# Reading a Minibinder Against a TraR/DksA Family Regulator, Mutant by Mutant

The target is a TraR/DksA family transcriptional regulator from Motilimonas; the sequence shown may be one domain of it.

Target sequence: MTEHHTANLADVETKLTTQLIEQKKKVIATLEQAEQSSHRMAAARLLQLTNAEFIEYAVHLDMPQMKQAIANIKKIDAALCQIDLGLYGLCSDCEEPIESQLLNQDPTEQRCVRCKEKYQKRKQKVMAL

Starting binder, the first baseline: NPEKAFRAVAYAAPEDDDTDPAAARRSMLATLRRFFRRVGGELDVDDADDVAFLREQLERIRSTRPDFALLSADDLVDVWREVAAE

Predicted structure:
């Protein structure tokens, strides 16, 4: 049985970069089909930006159709930054290793099982009030 | 690389949700404490350039994560000094 604990960061980085390109393409396609020429011109500018600049510029365009893709890009950017910093695979809340099953399913996962459960319990408490 | 570290922590934080503003603020303060513990030796809270740098990073994140608008620049400095004193 082969088990991956994010031991091959190059493969993880490639997967994240592929997902990033896919999400950026969704943002750009939305803008290229926009009625306003300013939005169509924005698409060309986005192609030249860093991840941080891309997110900032896209958010300021304030288009709801892009909101989910932008949210995905934020999570991918965080994961890529964590790889560069040597922090990838550590839970953002408790700093313990994230279970490999979670990272195999979603390479942008930020929380271990325990911390995800704590967050969900807190959220359910507030909503029940 | 403090800019990259700030983004890594800020964009890893859960999106603002249905919780009340006080809970959201506590979550964002916890996020900042984690950042400062990771970056603790690279930045100096008494260095005006480092303070200005972090104020800029907070403003950039507030523009893309509205839940960080619950934090002031003074909150940032206060949390930073708390961690530095640990």
């Amino acid at each position: 049985m082969t088990e991956h604990h994010t031991a091959n960061l190059a493969d993880v980085e490639t997967k994240l970069t592929t997902q990033l390109i896919e999400q950026k393409k969704k943002v750009i396609a939305t803008l290229e089909q926009a009625e306003q020429s300013s939005h169509r011109m924005a698409a060309a500018r986005l192609l030249q930006l860093t991840n941080a600049e891309f997110i900032e510029y896209a958010v300021h365009l304030d288009m709801p159709q892009m909101k989910q893709a932008i949210a995905n890009i934020k999570k991918i950017d965080a994961a890529l930054c964590q790889i560069d910093l040597g922090l990838y695979g550590l839970c953002s809340d408790c700093e313990e290793p994230i279970e490999s099953q979670l990272l195999n399913q979603d390479p942008t996962e930020q929380r271990c099982v325990r911390c995800k459960e704590k967050y969900q319990k807190r959220k359910q408490k507030v909503m029940a009030l | 690389n403090p800019e990259k570290a700030f983004r890594a922590v800020a964009y890893a934080a859960p999106e603002d949700d249905d919780t009340d503003p006080a809970a959201a603020r506590r979550s964002m303060l916890a996020t900042l404490r984690r950042f400062f513990r990771r970056v603790g030796g690279e930045l100096d809270v008494d260095d005006a350039d480092d303070v200005a740098f972090l104020r800029e990073q907070l403003e950039r994140i507030r523009s893309t994560r509205p839940d960080f608008a619950l934090l002031s620049a003074d909150d940032l400095v206060d949390v930073w000094r708390e961690v530095a004193a640990e």

Every structure and every binding effect described here is computed; none has been measured.

## 1. Y11I

The first mutation replaces the binder's Tyr11, in helix 1, with isoleucine. Predicted affinity decreases sharply, and the baseline stays as it is.

In the baseline, Tyr11 rests against the target's Ile55 and Lys74, one greasy residue and one charged residue with a long alkyl chain. The mutant's complex cannot be modelled reliably, so there are no new contacts to read. Isoleucine is still hydrophobic, but it lacks the aromatic ring and the hydroxyl. A likely reason for the loss is that this spot needs the broad face of the ring.

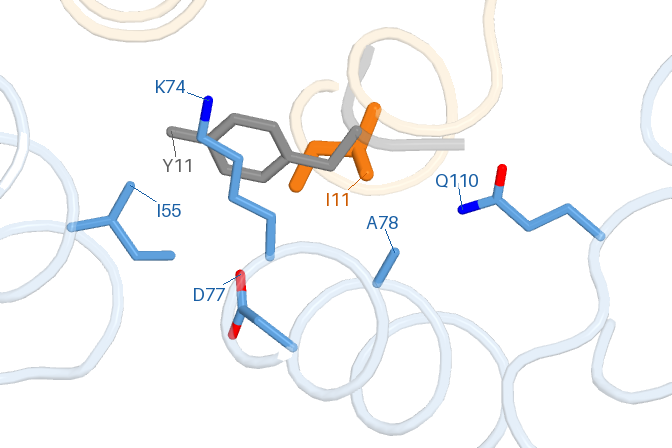
Y11I in close-up, with the old side chain in gray, the new one in orange and the target's residues, including Ile55 and Lys74, in blue. Each close-up shows one of several predicted models, with close polar atoms joined by dashes; only those that persist from model to model count as bonds in the text.

## 2. S27W and A30E

This mutant carries two mutations in the binder's helix 2: Ser27 becomes tryptophan and Ala30 becomes glutamate. It is predicted to bind better than the baseline and replaces it.

Ser27 has no steady contact with the target. Trp27 does, lying against the target's Asp93 and Arg111. Position 30 has no steady contact before or after the change. The large aromatic side chain probably helps by covering surface that serine is too small to reach. Still, the two mutations arrive together, so the gain cannot be assigned to Trp27 alone.

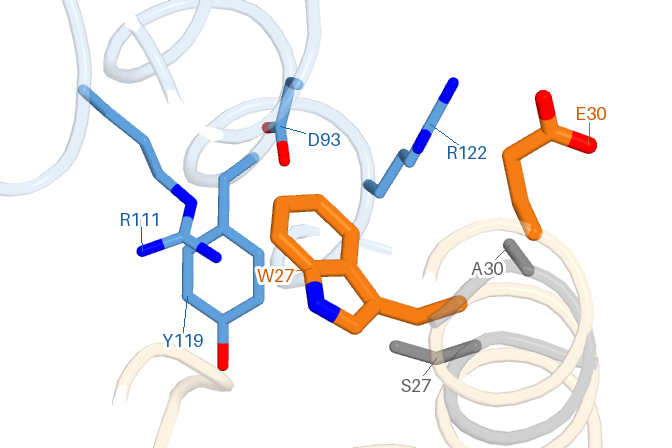
S27W and A30E, shown with the target's Asp93, Arg111, Tyr119 and Arg122.

## 3. A8L, A12Q and R38K

Three mutations come together here: A8L and A12Q in helix 1, and R38K in helix 2. The mutant is predicted to bind far worse, so the baseline is kept.

Ala8 only grazes the target's Ala78, Cys81, Gln82 and Leu85, while Leu8 presses firmly on the first three. Gln12 keeps the backbone hydrogen bond to Arg111 and adds a hydrogen bond to Gln110 and contact with Ser92. Lys38 still touches Leu87 and Glu95 but loses arginine's salt bridge with Glu95. Farther along, Pro14 loses its contact with Arg111, and Asp16 and Thr19 lose their hydrogen bonds to Tyr119. Larger side chains at 8 and 12 may push helix 1 out of place, which would explain why local gains come with losses elsewhere. The mutant does not show which change matters most.

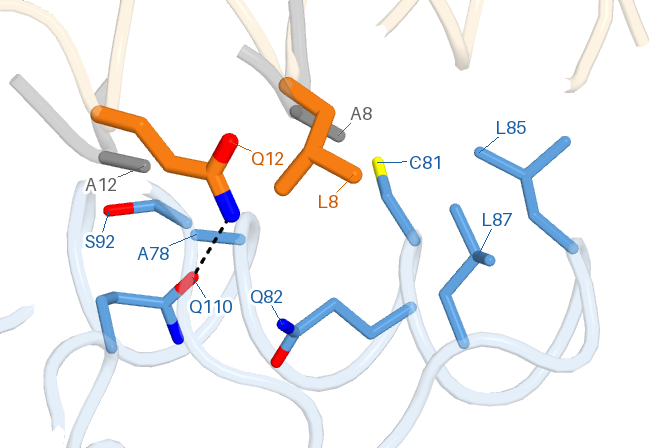
A8L and A12Q, shown with target residues including Ala78, Cys81, Gln82, Ser92 and Gln110.

## 4. T19S and R65Q

Both mutations are in binder loops: Thr19 becomes serine and Arg65 becomes glutamine. Predicted affinity is essentially unchanged, and the baseline stays, with Thr19 and Arg65 in place.

Thr19 hydrogen-bonds to the target's Tyr119; Ser19 touches Val126 instead. Arg65 lies against Lys74, two positive charges side by side, whereas Gln65 makes a hydrogen bond to that lysine. Trp27 also loses its contact with Arg111. Removing the like charge should help at position 65, so the level result may reflect a gain there offset by losses elsewhere. The pair cannot settle that.

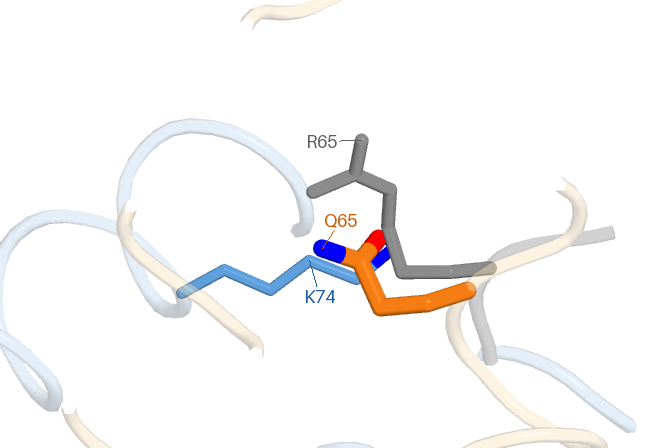
R65Q, shown with the target's Lys74.

## 5. R7Y and R34K

Arg7 in helix 1 becomes tyrosine, and Arg34 in helix 2 becomes lysine. Predicted affinity decreases sharply, and the baseline does not change.

Arg7 touches the target's Ala52 and forms a salt bridge with Asp77. Arg34 lies against Asp93, and its side chain hydrogen-bonds to the backbone of Ser92 and Asp93. The mutant has no reliable modelled pose, so what replaces these contacts is unknown. Tyrosine has no positive charge to offer Asp77, which is a plausible part of the loss. Lysine keeps its charge but has fewer hydrogen-bonding groups than arginine, and its share of the damage stays open.

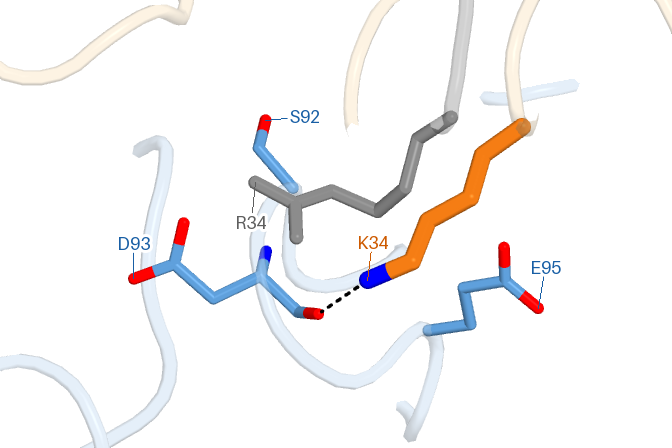
R34K, shown with the target's Ser92, Asp93 and Glu95.

## 6. K4R and A13P

Lys4, near the start of helix 1, becomes arginine, and Ala13, in the loop that follows the helix, becomes proline. This mutant is predicted to bind far worse, and the baseline is retained.

Lys4 lies against the target's Cys81 and Asp84 and forms a salt bridge with Asp84. Ala13 makes only a faint contact with Arg111. The mutant's complex cannot be placed reliably. Since K4R keeps the positive charge, the proline is a reasonable suspect: it restricts the backbone just where the helix gives way to the loop. That is an inference, because neither mutation is tested alone here.

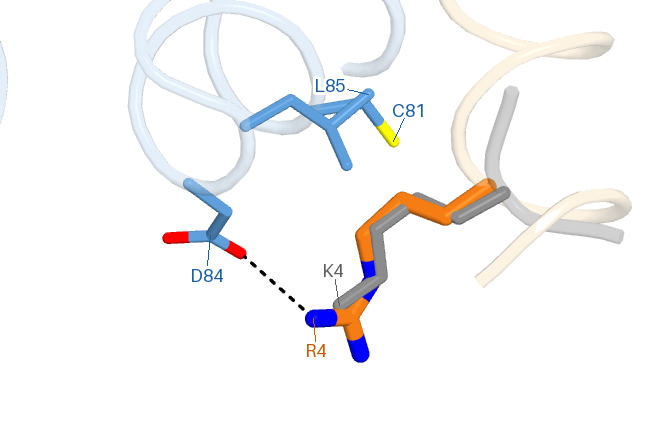
K4R, shown with the target's Cys81, Asp84 and Leu85.

## 7. A12T and D16M

Ala12, in helix 1, becomes threonine, and Asp16, in the loop after it, becomes methionine. Predicted affinity decreases, and the baseline carries on unaltered.

Thr12 keeps what Ala12 has: contact with the target's Gln110 and a backbone hydrogen bond to Arg111. Position 16 changes much more. Asp16 hydrogen-bonds to Tyr119 and forms a salt bridge with Lys123, while Met16 has no steady contact. Thr19 also loses its hydrogen bond to Tyr119, and Trp27 and Arg65 lose their contacts with Arg111 and Lys74. The missing negative charge opposite Lys123 probably accounts for much of the decrease, though A12T may contribute.

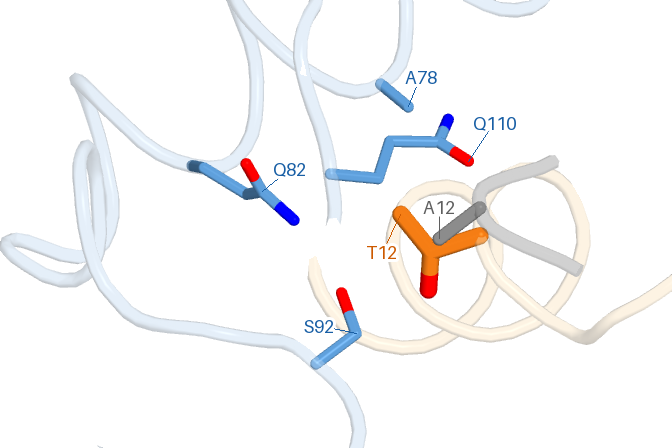
A12T, shown with the target's Ala78, Gln82, Ser92 and Gln110.

## 8. T64F

A single mutation turns Thr64, in the binder's helix 3, into phenylalanine. The mutant is predicted to bind far worse, and the baseline remains.

Thr64 sits against the target's Ile55, Glu56 and Val59, and its backbone hydrogen-bonds to Lys74. With phenylalanine the complex has no dependable pose. The neighbors are partly greasy, so hydrophobicity alone should not be the trouble. Size is the likelier one: the bulky ring may not fit where threonine does, and forcing it in could also disturb the backbone hydrogen bond.

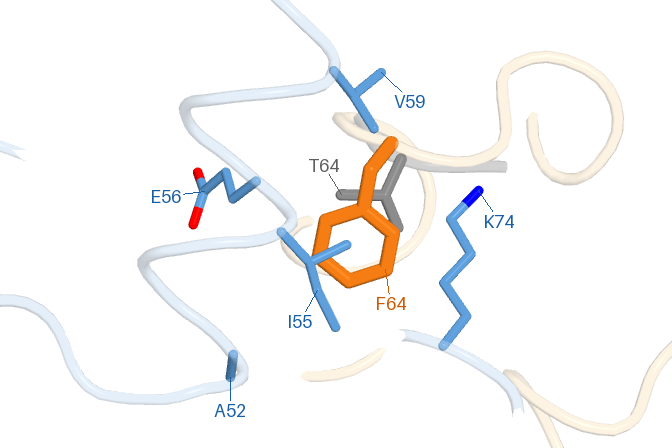
T64F, shown with target residues including Ile55, Glu56, Val59 and Lys74.

## 9. K4S

Position 4 is changed again, this time alone and to serine. Predicted affinity decreases, though less severely than in the mutant that paired K4R with A13P. The baseline keeps Lys4.

Ser4 touches the target's Cys81 and Leu85 and still makes a hydrogen bond to Asp84, but the salt bridge is gone. Nearby, Arg7 gains contact with Asp77, while Arg65 loses contact with Lys74. The simplest reading is that an uncharged hydrogen bond does not make up for the lost pairing of opposite charges. Because this is the only mutation, the decrease belongs to position 4.

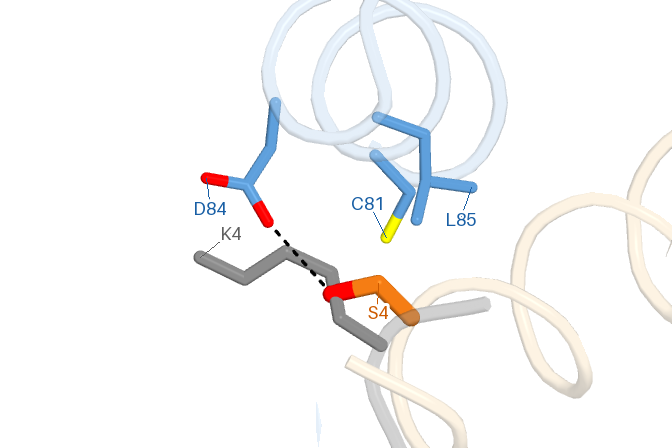
K4S, shown with the target's Cys81, Asp84 and Leu85.

## 10. A8D and A13Y

Ala8, in helix 1, becomes aspartate, and Ala13, in the loop, becomes tyrosine. The mutant is predicted to bind far worse, leaving the baseline where it was.

Both alanines touch the target only lightly: Ala8 at Ala78, Cys81, Gln82 and Leu85, and Ala13 at Arg111. No reliable pose is available for the mutant. Asp8 would bring a negative charge to a largely nonpolar patch, a plausible source of trouble. Tyr13 is also much larger than alanine, and the two effects cannot be separated.

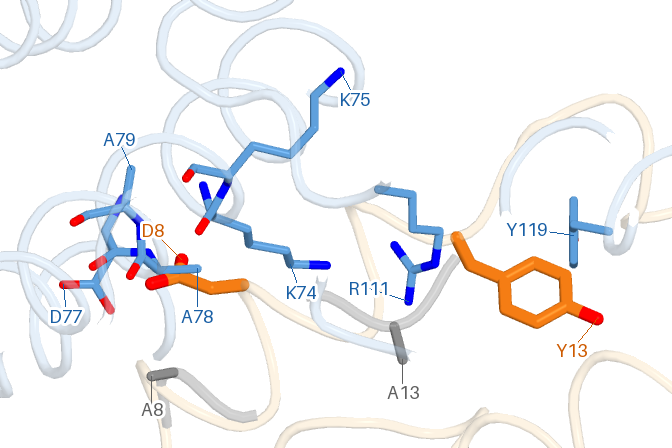
A8D and A13Y, with the mutant laid onto the earlier design's pose, near target residues including Asp77, Ala78, Arg111 and Tyr119.

## 11. E42R, R65Q and A69R

Three mutations are made together: E42R and R65Q in loops, and A69R in helix 4. Predicted affinity increases, and this mutant becomes the new baseline.

Only position 65 meets the target. Gln65 stays against Lys74 and adds a hydrogen bond, and the like charge of Arg65 is gone. Positions 42 and 69 have no steady contact before or after. Relief from charge repulsion at Lys74 may help, but R65Q with T19S left the prediction level. The contacts therefore do not show how much of the gain comes from Gln65 and how much from the two new arginines.

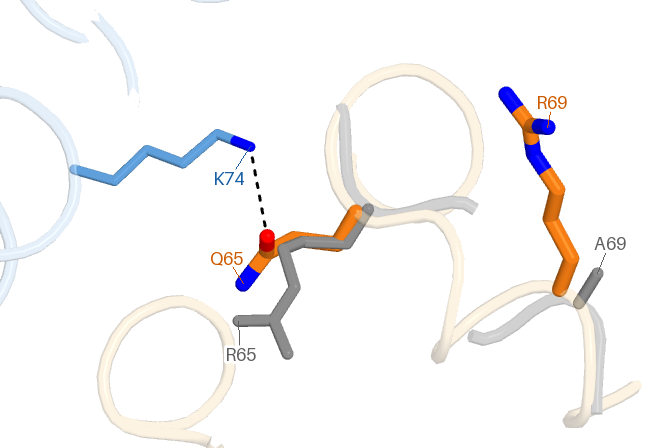
R65Q and A69R, shown with the target's Lys74.

## 12. R7L and Q65L

Arg7, in helix 1, and the newly introduced Gln65 both become leucine. The mutant is predicted to bind far worse than the baseline, which stays.

Arg7 holds its salt bridge with the target's Asp77 and its contact with Ala52; Gln65 holds its hydrogen bond to Lys74. The mutant has no trustworthy pose, but leucine can supply neither interaction. An uncharged side chain facing Asp77 is probably costly, in keeping with the earlier mutant containing R7Y. In both cases, however, a second mutation is present.

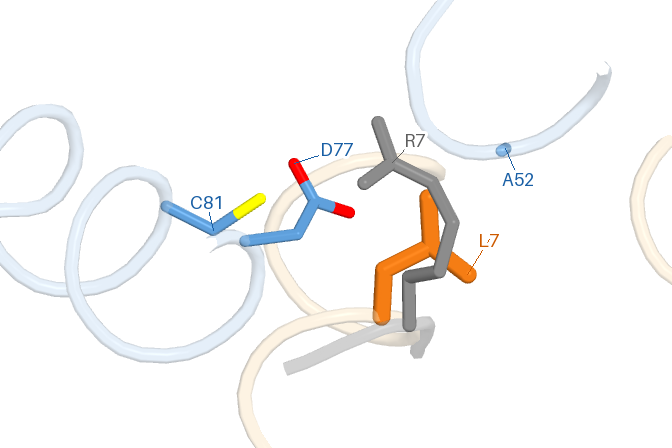
R7L, shown with the target's Ala52, Asp77 and Cys81.

## 13. P14F, S63D and Q65L

This mutant combines P14F and Q65L, both in loops, with S63D in helix 3. Predicted affinity decreases sharply, and the baseline is unchanged.

Pro14 lies against the target's Arg111 and Tyr119, Ser63 lightly meets Val59 and His60, and Gln65 hydrogen-bonds to Lys74. The mutant's pose is too uncertain to show what becomes of them. Leu65 cannot make a side-chain hydrogen bond to Lys74, which may be one part of the loss. The larger ring at 14 and the new charge at 63 are equally untested on their own.

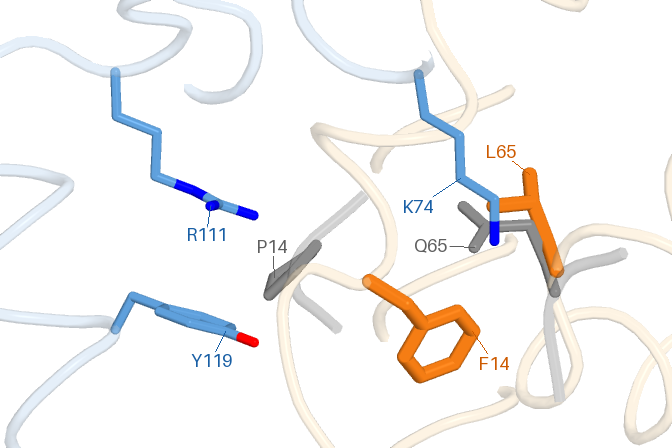
P14F and Q65L, shown with the target's Lys74, Arg111 and Tyr119.

## 14. T31L

Thr31, in helix 2, becomes leucine, with no other change. The mutant is predicted to bind better, and it becomes the baseline.

Thr31 has no steady contact with the target, whereas Leu31 just reaches Ser92 and Asp93. In helix 1, the backbone of Tyr11 gains a hydrogen bond to Gln110, while Ala12 loses its contact with that residue. A larger, greasier side chain may shield the edge of the interface from water. The new contact is faint, though, so it explains the gain only in part.

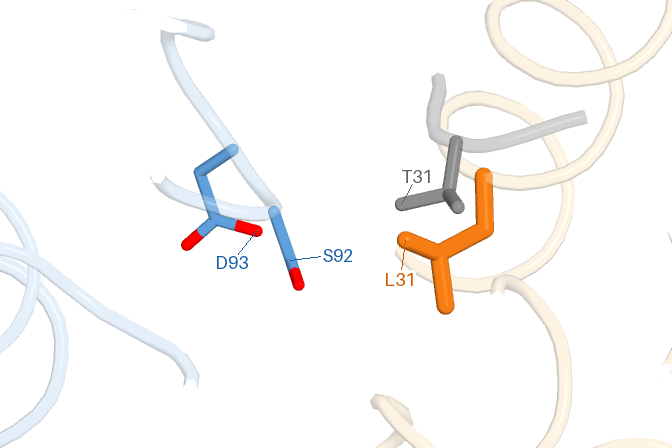
T31L, shown with the target's Ser92 and Asp93.

## 15. Q65S and L71F

Two loop residues change: Gln65 becomes serine and Leu71 becomes phenylalanine. This mutant is predicted to bind far worse, and the baseline holds.

Gln65 lies against the target's Lys74 and hydrogen-bonds to it; Ser65 only grazes it. Position 71 has no steady contact either way. Serine is polar but short, so it probably cannot reach Lys74 as glutamine does. Whether that alone explains so large a drop is unclear, since L71F could disturb the binder itself.

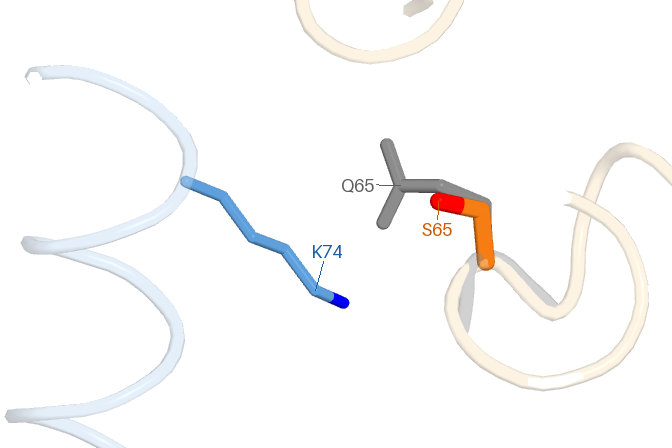
Q65S, shown with the target's Lys74.

## 16. A13M and L31I

Ala13, in the loop after helix 1, becomes methionine, and Leu31, in helix 2, becomes isoleucine. Predicted affinity decreases, and Leu31 remains in the baseline.

The contacts hardly move. Met13, like Ala13, only brushes the target's Arg111. Ile31 keeps the light touches on Ser92 and Asp93 and adds one on Arg111. Ala12 regains contact with Gln110, while the backbone of Tyr11 loses its hydrogen bond to the same residue. That lost bond may matter, but the contacts do not clearly explain the decrease or say which mutation causes it.

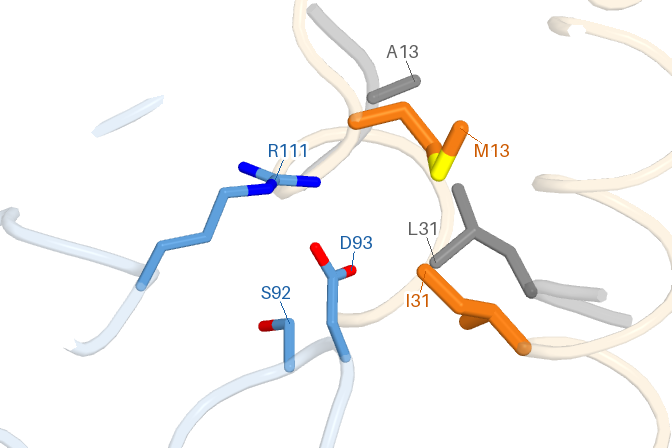
A13M and L31I, shown with the target's Ser92, Asp93 and Arg111.

## 17. V9L and T19S

Val9, in helix 1, becomes leucine, and Thr19, in a loop, becomes serine. The mutant is predicted to bind worse, so the baseline is not replaced.

Val9 has no steady contact with the target, and neither does Leu9. Thr19 lightly touches Tyr119; Ser19, smaller by a methyl group, does not. Elsewhere, Arg7 gains contact with Asp77, but the side chain of Arg34 loses its hydrogen bond to the backbone of Ser92. The lost touch at 19 may contribute, yet it looks too small to carry the whole result.

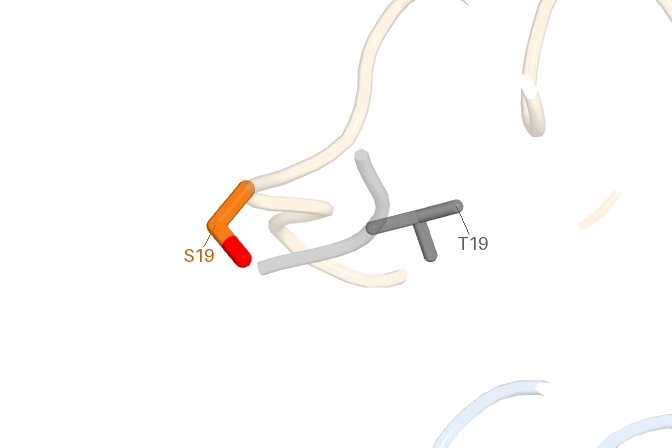
T19S, with the old binder laid onto the new pose and no target residue close enough to be drawn.

## 18. L29A, A48P and A73V

The three mutations fall in three different helices: L29A in helix 2, A48P in helix 3 and A73V in helix 5. Predicted affinity decreases, and the baseline stands.

None of these positions has steady contact with the target, before or after. The differences appear elsewhere: Arg37 gains a salt bridge with Glu95, Trp27 loses contact with Tyr119, and Arg34 loses its hydrogen bond to the backbone of Asp93. The mutations may act through the binder's own shape, since proline tends to disrupt helices. Which of the three is responsible remains open.

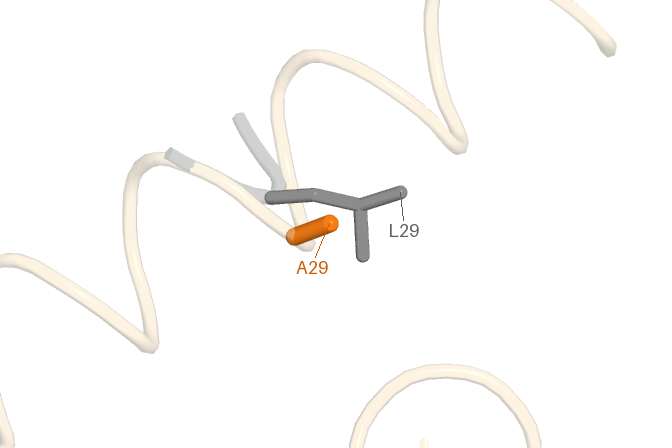
L29A, with no target residue close enough to be drawn.

## 19. P14I and D17E

Both mutations are in the loop after helix 1: Pro14 becomes isoleucine and Asp17 becomes glutamate. The mutant is predicted to bind far worse, and the baseline is kept.

Pro14 lies firmly against the target's Arg111 and Tyr119, while Ile14 only skims them. Position 17 lightly touches Lys67 in both versions and keeps its negative charge. Suspicion therefore falls on position 14, where isoleucine lacks proline's rigid ring and may let the loop drift. D17E cannot be fully excluded.

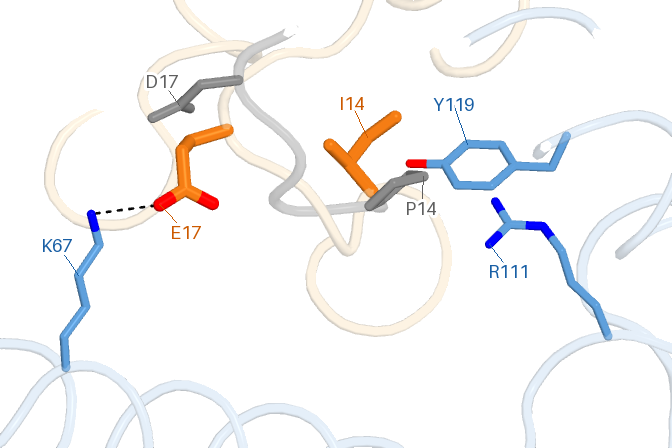
P14I and D17E, shown with the target's Lys67, Arg111 and Tyr119.

## The final design

The best design overall is the baseline set by T31L. It carries S27W, A30E, T31L, E42R, R65Q and A69R, and is predicted to bind far better than the starting binder.

Final binder: NPEKAFRAVAYAAPEDDDTDPAAARRWMLELLRRFFRRVGGRLDVDDADDVAFLREQLERIRSTQPDFRLLSADDLVDVWREVAAE

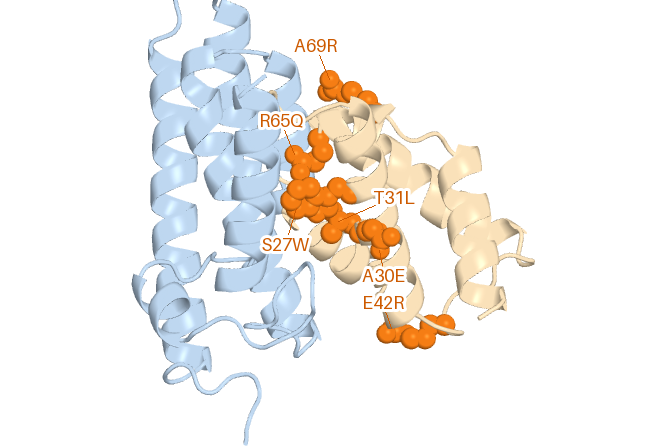
The whole final complex, with the target in pale blue, the binder in pale orange and the side chains that differ from the start as orange spheres.

## What this target wants from a binder

The predictions favor a helix 1 that pairs charges with the target. Lysine at 4 faces Asp84, and its replacement by serine alone lowers predicted affinity. Arginine at 7 faces Asp77; tyrosine and leucine there both accompany large losses, though never alone. Tyrosine is favored at 11, against Ile55 and Lys74, where isoleucine by itself does badly. Between these anchors, small residues look safest: every mutant that enlarges Ala8, Ala12 or Ala13 is predicted to be worse, always with other mutations present.

In the following loop, the predictions favor proline at 14 beside Arg111 and Tyr119, and aspartate at 16 opposite Lys123. The evidence for both comes from combined mutations.

On helix 2, a large aromatic at 27 and leucine at 31 are favored, the latter on the strength of a single mutation. Arginines at 34 and 38 serve the stretch from Ser92 to Glu95, and lysine at either position appears only in mutants that lose heavily.

Near Lys74, threonine suits 64 and phenylalanine does not. At 65, the predictions lean toward glutamine, which is long, polar and uncharged; leucine and serine appear only in poor combinations. What to avoid, then, is lost charge pairs, bulk in tight places, and a positive charge facing Lys74. Residues away from the interface also deserve care, since changing them can accompany a loss that no direct contact explains.